An arginine on a β-strand stood at the centre of the site on the PqqA binding protein from Gammaproteobacteria. The starting binder, a 122-residue nanobody, met it with a salt bridge, hydrogen bonds and side-chain packing. All structures and outcomes described here were computed, and no measurement of affinity supported them.

Target sequence: MSRKRIPQWRPGYRFQWEPAQEAFVLLYPEGMVRLNEGAGMIGELIDGQRSVAQIVAALANEFPDEDIGGDVDDFMQVAHEKHWLHFA

Starting nanobody: EVQLVESGGGLVQPGGSLRLSCAASGFTFSNYLMSWVRQAPGKGLEWIGEIDIGGSTKYNPSLKSLVTISRDNSKNTLYLQMNSLRAEDTATYYCTAVEDLGFVILYERFYWGQGTTVTVSS

The predicted pose of the binder on its target:
């Protein structure tokens, strides 16, 4: 997956905080995705304007001692395969 | 083919107890996080709680004192014990097998059972 692409949640998918599960979730008619802490931070930066590269850069600033680029790439690949995201 | 079949629902009086069962087949049950959700008539889905592969549980805080989730991996069966039942606990109860990808947990509807109905009424 090229990091130049810009992810956006597909129509009908809602990214929100779920208090009962203490996690971010992605809601859609056929199910729900519960995100762990790292995936939730990635999801918070998905706005249809930031590229994958910009998301990686933002998280690297918060976690400079971690190699988070691979984790973001893995998330984007799964989200693409599962059709949660559209990439422009 | 993944199959989940809930049972044990029915009519129960307020203050009563009920144990629901969920029989699983078509996948390696011991490798999956399992969850219970419910839907009251005319309401949205409400997460009850879950049990991971190691047997650790997590519950909806509003229900924590009323429910206990357990699993028996040798029988491929998930359980929901409910105590001190109230009229507002009337709902269809669904068992779910969730796909754990490490960074996300998937609650896909085709992994849900058909549900078992609990009616709490005097």
């Amino acid at each position: 997956m090229s990091r130049k692409r810009i992810p956006q949640w597909r129509p009908g998918y809602r990214f929100q905080w779920e208090p009962a599960q203490e996690a971010f979730v992605l809601l859609y008619p056929e199910g729900m995705v519960r995100l762990n802490e790292g995936a939730g931070m990635i999801g918070e930066l998905i706005d249809g304007q930031r590229s994958v590269a910009q998301i990686v850069a933002a998280l690297a600033n918060e976690f400079p001692d971690e190699d988070i680029g691979g984790d973001v790439d893995d998330f984007m690949q799964v989200a693409h395969e599962k059709h949660w995201l559209h990439f422009a | 083919e993944v199959q989940l079949v809930e049972s044990g629902g029915g009519l129960v009086q307020p203050g009563g107890s009920l144990r629901l069962s969920c029989a699983a087949s078509g996948f390696t049950f011991s490798n999956y996080l399992m969850s219970w959700v419910r839907q009251a008539p005319g309401k949205g889905l409400e997460w009850i709680g879950e049990i991971d592969i190691g047997g650790s549980t997590k519950y909806n805080p509003s229900l924590k004192s009323l429910v206990t989730i357990s699993r028996d991996n040798s029988k491929n069966t998930l359980y929901l014990q409910m105590n001190s039942l109230r009229a507002e606990d009337t709902a269809t109860y669904y068992c779910t097998a969730v796909e754990d990808l490490g960074f996300v947990i998937l609650y896909e509807r085709f992994y849900w059972g058909q549900g078992t109905t609990v009616t709490v009424s005097s």

Residues were numbered sequentially along each chain, without an antibody numbering scheme. The arginine, R34, paired with E50 in the nanobody's CDR2, but most contacts came from CDR3. This loop ran alongside the target strand, with binder F103, I105, Y107 and R109 forming backbone hydrogen bonds to target N36, R34, M32 and E30, respectively. Between them, binder V104 and L106 faced a hydrophobic patch around target V33 and W84. Each candidate was made from the running best and compared with it.

## Positions 103 and 104

The first candidate combined F103->S and V104->M. Binder F103 had rested against the target's helical residues A39, F75 and V78, and V104 against target V33, L35 and W84. The pair scored below the starting design and gave no reliable pose. Losing the ring or lengthening its neighbour could each have disturbed the packing, and their effects could not be separated.

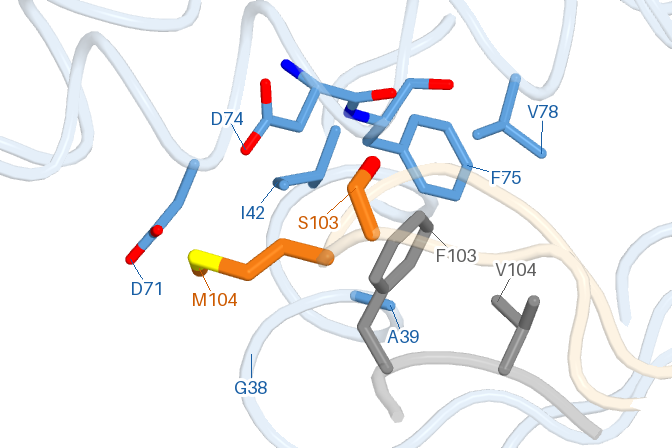
F103->S and V104->M overlaid on the earlier pose near target A39, F75 and V78, with old side chains gray, new ones orange and target residues blue. Each close-up shows one of several predicted models, with close polar atoms joined by dashes; some don't hold up in repeat predictions, and the text doesn't count them.

## Leucine at 107

Y107->L replaced a tyrosine that lay against target M32 and hydrogen-bonded to R34. The edit was predicted to be harmful. The complex could not be modelled with confidence, but leucine lacked both the flat ring and the hydroxyl, either of which might have mattered.

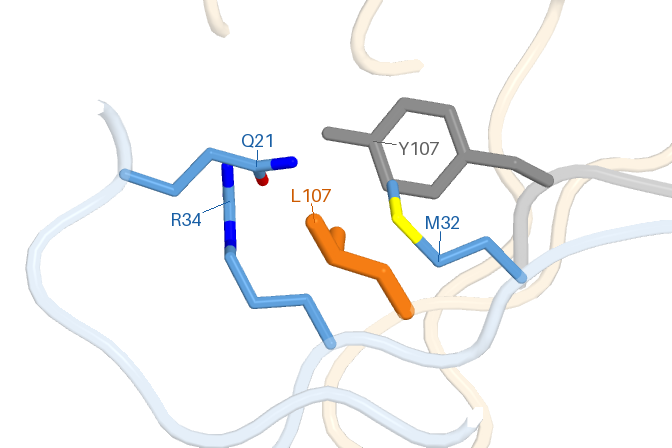
Y107->L overlaid on the earlier pose beside target Q21, M32 and R34.

## Valine at 108

Binder E108 formed a hydrogen bond with target Y28, and E108->V put a short, branched hydrocarbon in its place. This candidate was inferior by the score. Its placement was uncertain, although a valine side chain could not have accepted the bond.

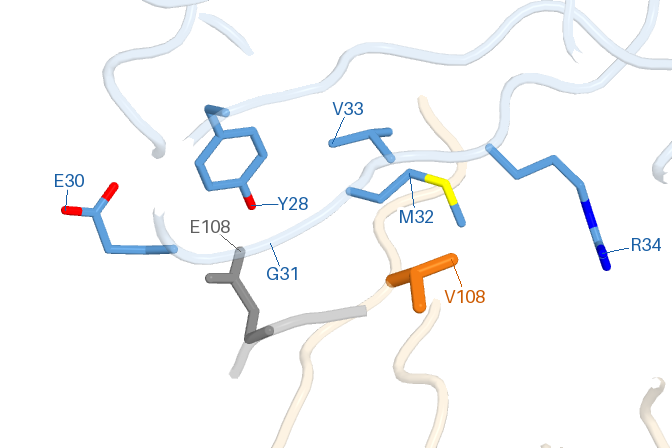
E108->V overlaid on the earlier pose near target Y28, E30 and G31.

## Threonine at 105

I105->T altered the residue that packed against target R34 and bonded to its backbone. The result scored below the starting design, with no dependable pose. Threonine kept the β-branching that suits an extended strand, so its smaller size or its polar hydroxyl was the likelier cause.

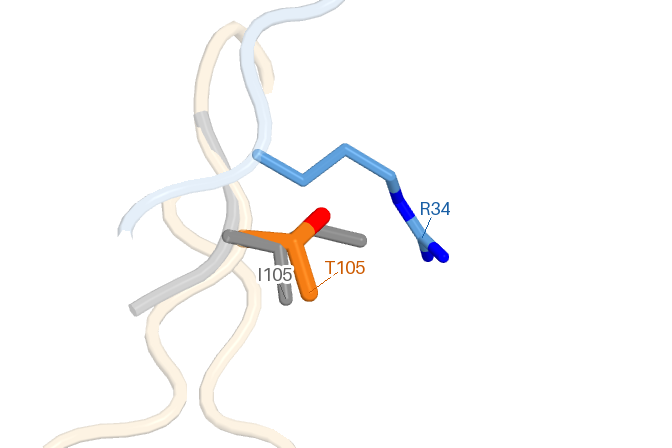
I105->T beside target R34.

## Leucine at 108

E108->L exchanged the hydrogen-bonding partner of target Y28 for a nonpolar residue of similar bulk. The exchange was predicted to be harmful, and its contacts remained unresolved. Two differently shaped hydrophobic residues had now fallen short here, suggesting that the carboxylate mattered more than filling space.

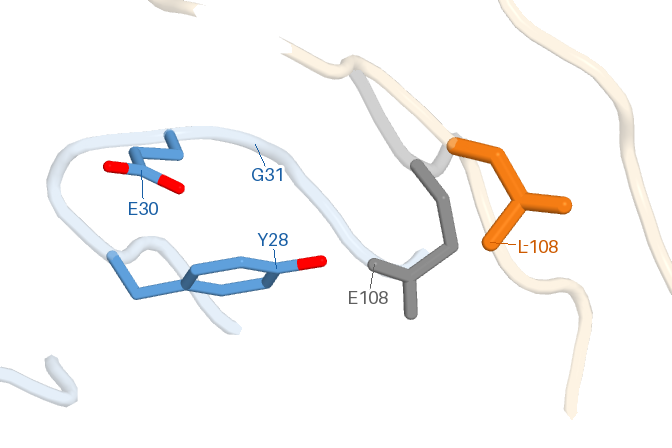
E108->L near target Y28, E30 and G31.

## Positions 105 and 107

I105->V and Y107->F were introduced together. The isoleucine had packed against target R34, while the tyrosine had touched target M32 and hydrogen-bonded to R34. The candidate scored above the starting design and became the running best, carrying both edits forward.

Both backbone hydrogen bonds survived. V105 no longer packed against the arginine, whereas F107 now lay against both it and target M32. The hydroxyl was therefore dispensable in this setting, and the shorter valine may have let the arginine settle against the ring. Neither edit was tested alone, so the gain belonged to the pair.

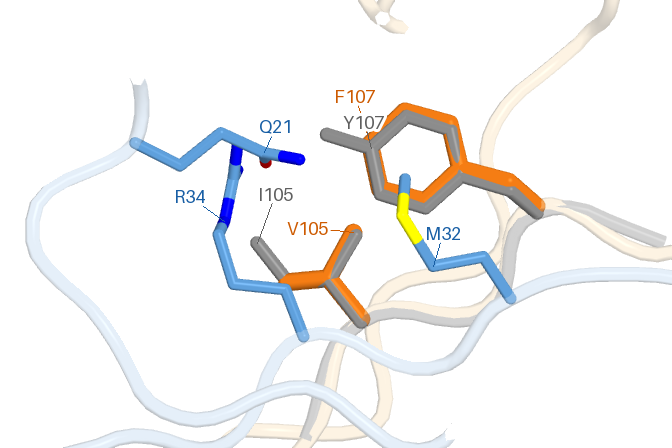
I105->V and Y107->F with target Q21, M32 and R34.

## Tryptophan at 107

F107->W enlarged the ring that contacted target M32 and R34. It scored far below the running best. No trustworthy pose emerged, but aromatic character alone was evidently insufficient, and the indole may have been too large for the space beside those side chains.

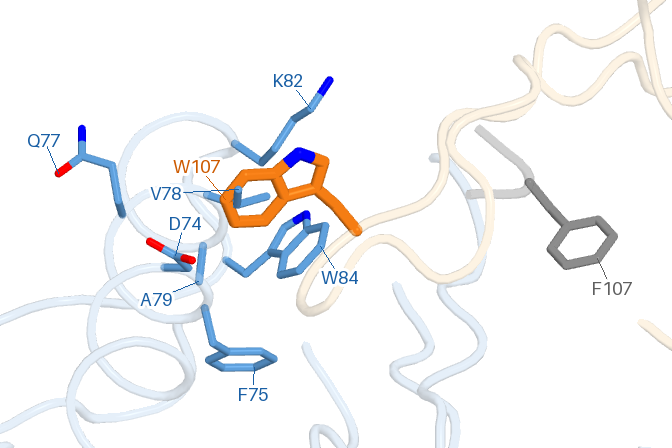
F107->W overlaid on the earlier pose, with target F75, V78, K82 and W84 among the residues drawn.

## Glutamine at 105

Binder V105 held target R34 only through a backbone hydrogen bond, and V105->Q gave it a longer, polar side chain. By the score, this candidate was greatly inferior. It could not be placed reliably. Valine may have helped to keep the loop extended for strand pairing, a role less suited to flexible glutamine.

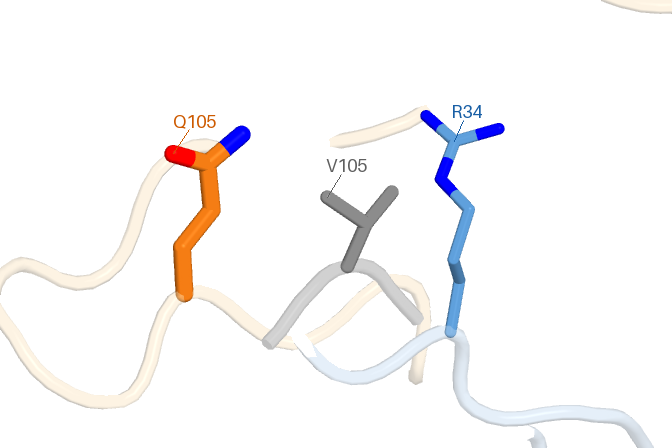
V105->Q overlaid on the earlier pose beside target R34.

## Serine at 105

V105->S put a small, polar residue at the same backbone contact with target R34. This edit was predicted to be very harmful and left the binding geometry undefined. Together, the threonine, glutamine and serine results suggested a preference for a nonpolar side chain, with β-branching perhaps useful but insufficient by itself.

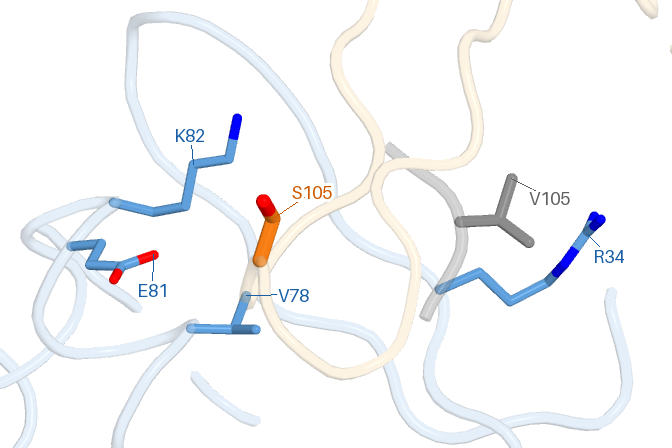
V105->S overlaid on the earlier pose with target R34, V78, E81 and K82.

## Leucine at 104

V104->L added one carbon to the side chain nestled among target V33, L35 and W84. The candidate scored far below the running best, and no convincing complex was obtained. Because leucine remained hydrophobic, shape was the probable cause: it reached further and branched further from the backbone.

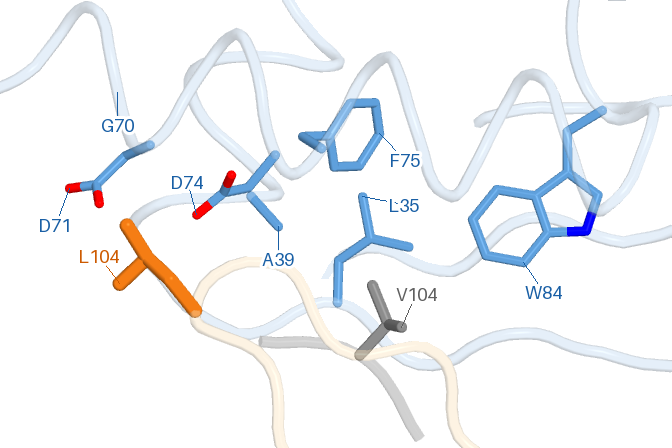
V104->L overlaid on the earlier pose near target L35, A39, F75 and W84.

## Arginine at 107

With F107->R, a flexible cation replaced the ring lying on target M32 and R34. The score marked it as far inferior. Its contacts were uncertain, but repulsion from the target's arginine may have compounded the loss of ring packing.

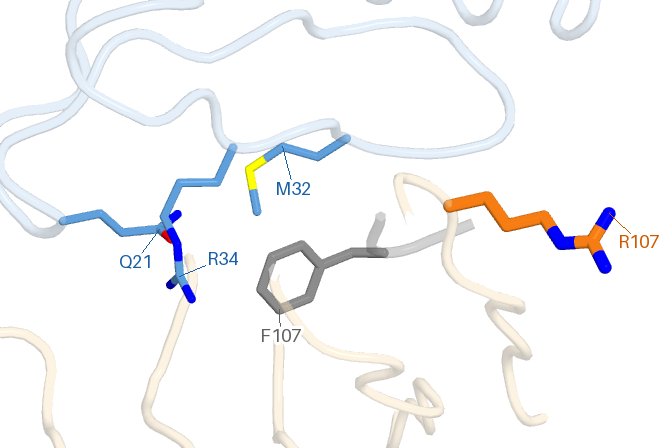
F107->R overlaid on the earlier pose beside target Q21, M32 and R34.

## Tyrosine at 104

V104->Y introduced an aromatic ring where valine had met target V33, L35 and W84. It was predicted to be strongly harmful, and the model did not settle on a pose. As with leucine, the result pointed to a shallow space in which extra bulk could push the paired backbones apart.

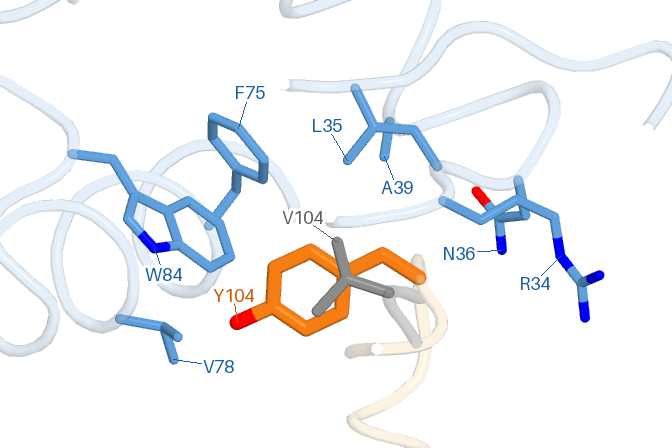
V104->Y among target L35, A39, F75, V78 and W84.

## Glutamate at 110

F110->E placed a negative charge on a residue that had only grazed target E30. This candidate scored far above the running best and replaced it.

E110 made no persistent contact with the target. Elsewhere, binder L101 gained packing against target V78, while framework W47 lost its contacts with target A20 and Q21, and framework N60 lost its contact with A20. These changes did not readily explain so large a gain. An indirect effect on the conformation of CDR3 or the angle of approach was possible.

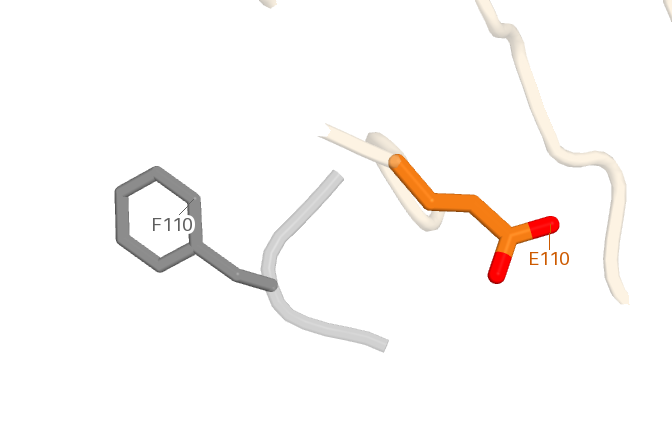
F110->E with the old binder overlaid on the new pose and no target residue near enough to draw.

## Isoleucine at 106

In the running best, L106 touched target V33 and W84, and L106->I moved its branch point without changing its size. The edit was predicted to be helpful and was carried forward.

I106 kept both contacts and also reached target K82. Binder E99 regained the salt bridge to K82 seen in the starting design, and binder E108 added packing against target E30. The β-branched isomer probably fitted the patch more closely and may have steadied the extended loop.

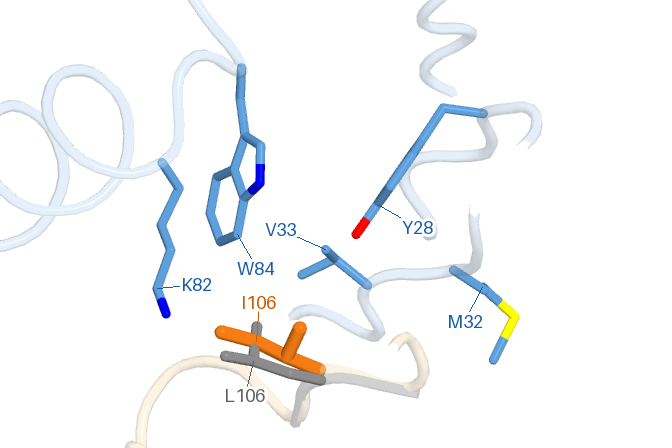
L106->I with target Y28, M32, V33, K82 and W84.

## Tryptophan at 106

I106->W substituted a broad indole for the side chain contacting target V33, K82 and W84. The candidate was far inferior by the score and lacked a credible pose. The patch seemed to accommodate leucine or isoleucine but to leave too little room for a fused ring.

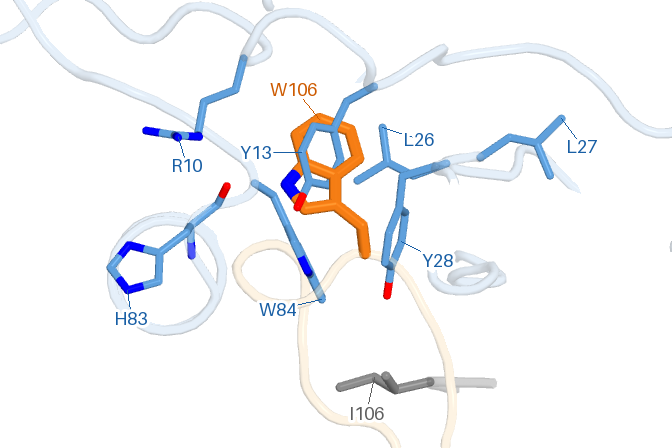
I106->W overlaid on the earlier pose, with target Y13, Y28, H83 and W84 among the residues drawn.

## Serine at 103

F103->S, now made alone, removed the ring that lay against target A39, F75 and V78 from a residue whose backbone bonded to target N36. It scored far below the running best.

S103 kept no stable target contact, and the nanobody shifted. Binder L101, V104 and E108 lost their packing against target V78, L35 and E30, respectively, while framework W47 returned to target A20 and Q21, and framework P61 to A20. The phenyl ring thus appeared to anchor much of the loop.

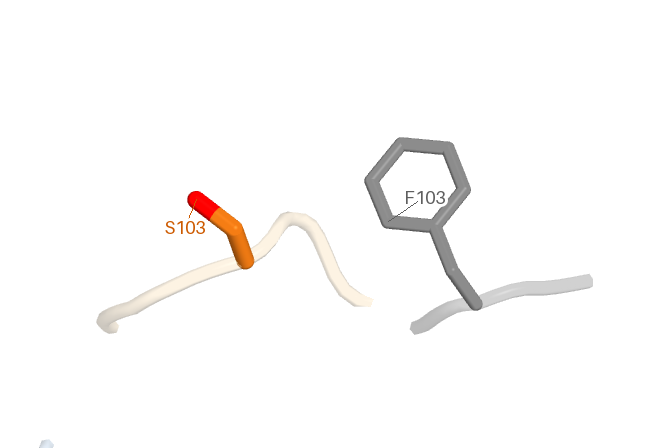
F103->S with the old binder overlaid on the new pose and no target residue within drawing range.

## The resulting design

The best design overall carried I105->V, L106->I, Y107->F and F110->E, and it scored far above the starting nanobody.

Final sequence: EVQLVESGGGLVQPGGSLRLSCAASGFTFSNYLMSWVRQAPGKGLEWIGEIDIGGSTKYNPSLKSLVTISRDNSKNTLYLQMNSLRAEDTATYYCTAVEDLGFVVIFEREYWGQGTTVTVSS

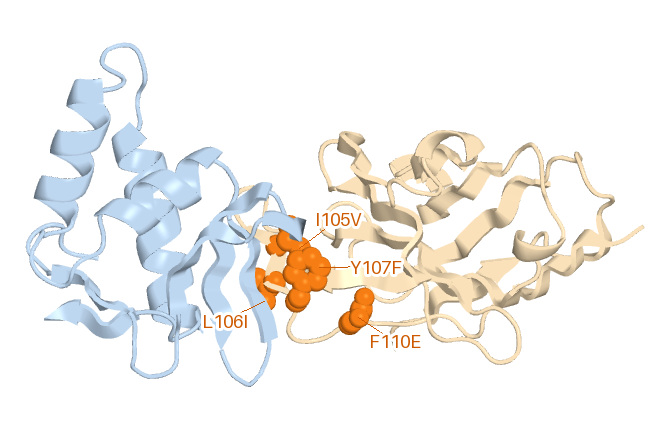
The whole final complex, with the target pale blue, the binder pale orange and the side chains that differ from the start as orange spheres.

Its interface was modelled with confidence. Binder E50 and E99 formed salt bridges with target R34 and K82, respectively, although binder K58 left a like charge close to the arginine.

The predictions favored a CDR3 paired along the target strand through the backbones of binder positions 103, 105 and 107, with closely fitted side chains. These were phenylalanine at 103 against the helical surface, valine at 104 against target V33 and L35, and isoleucine at 106 against target V33, K82 and W84. Around the arginine, they favored valine at 105 together with phenylalanine at 107. Glutamate was preferred at 108, where it bonded to target Y28, and at 110, where the reason remained unclear. They argued against stripping the ring from 103, enlarging 104 or 106, making 105 polar, making 108 hydrophobic, or giving 107 an aliphatic, cationic or larger aromatic side chain.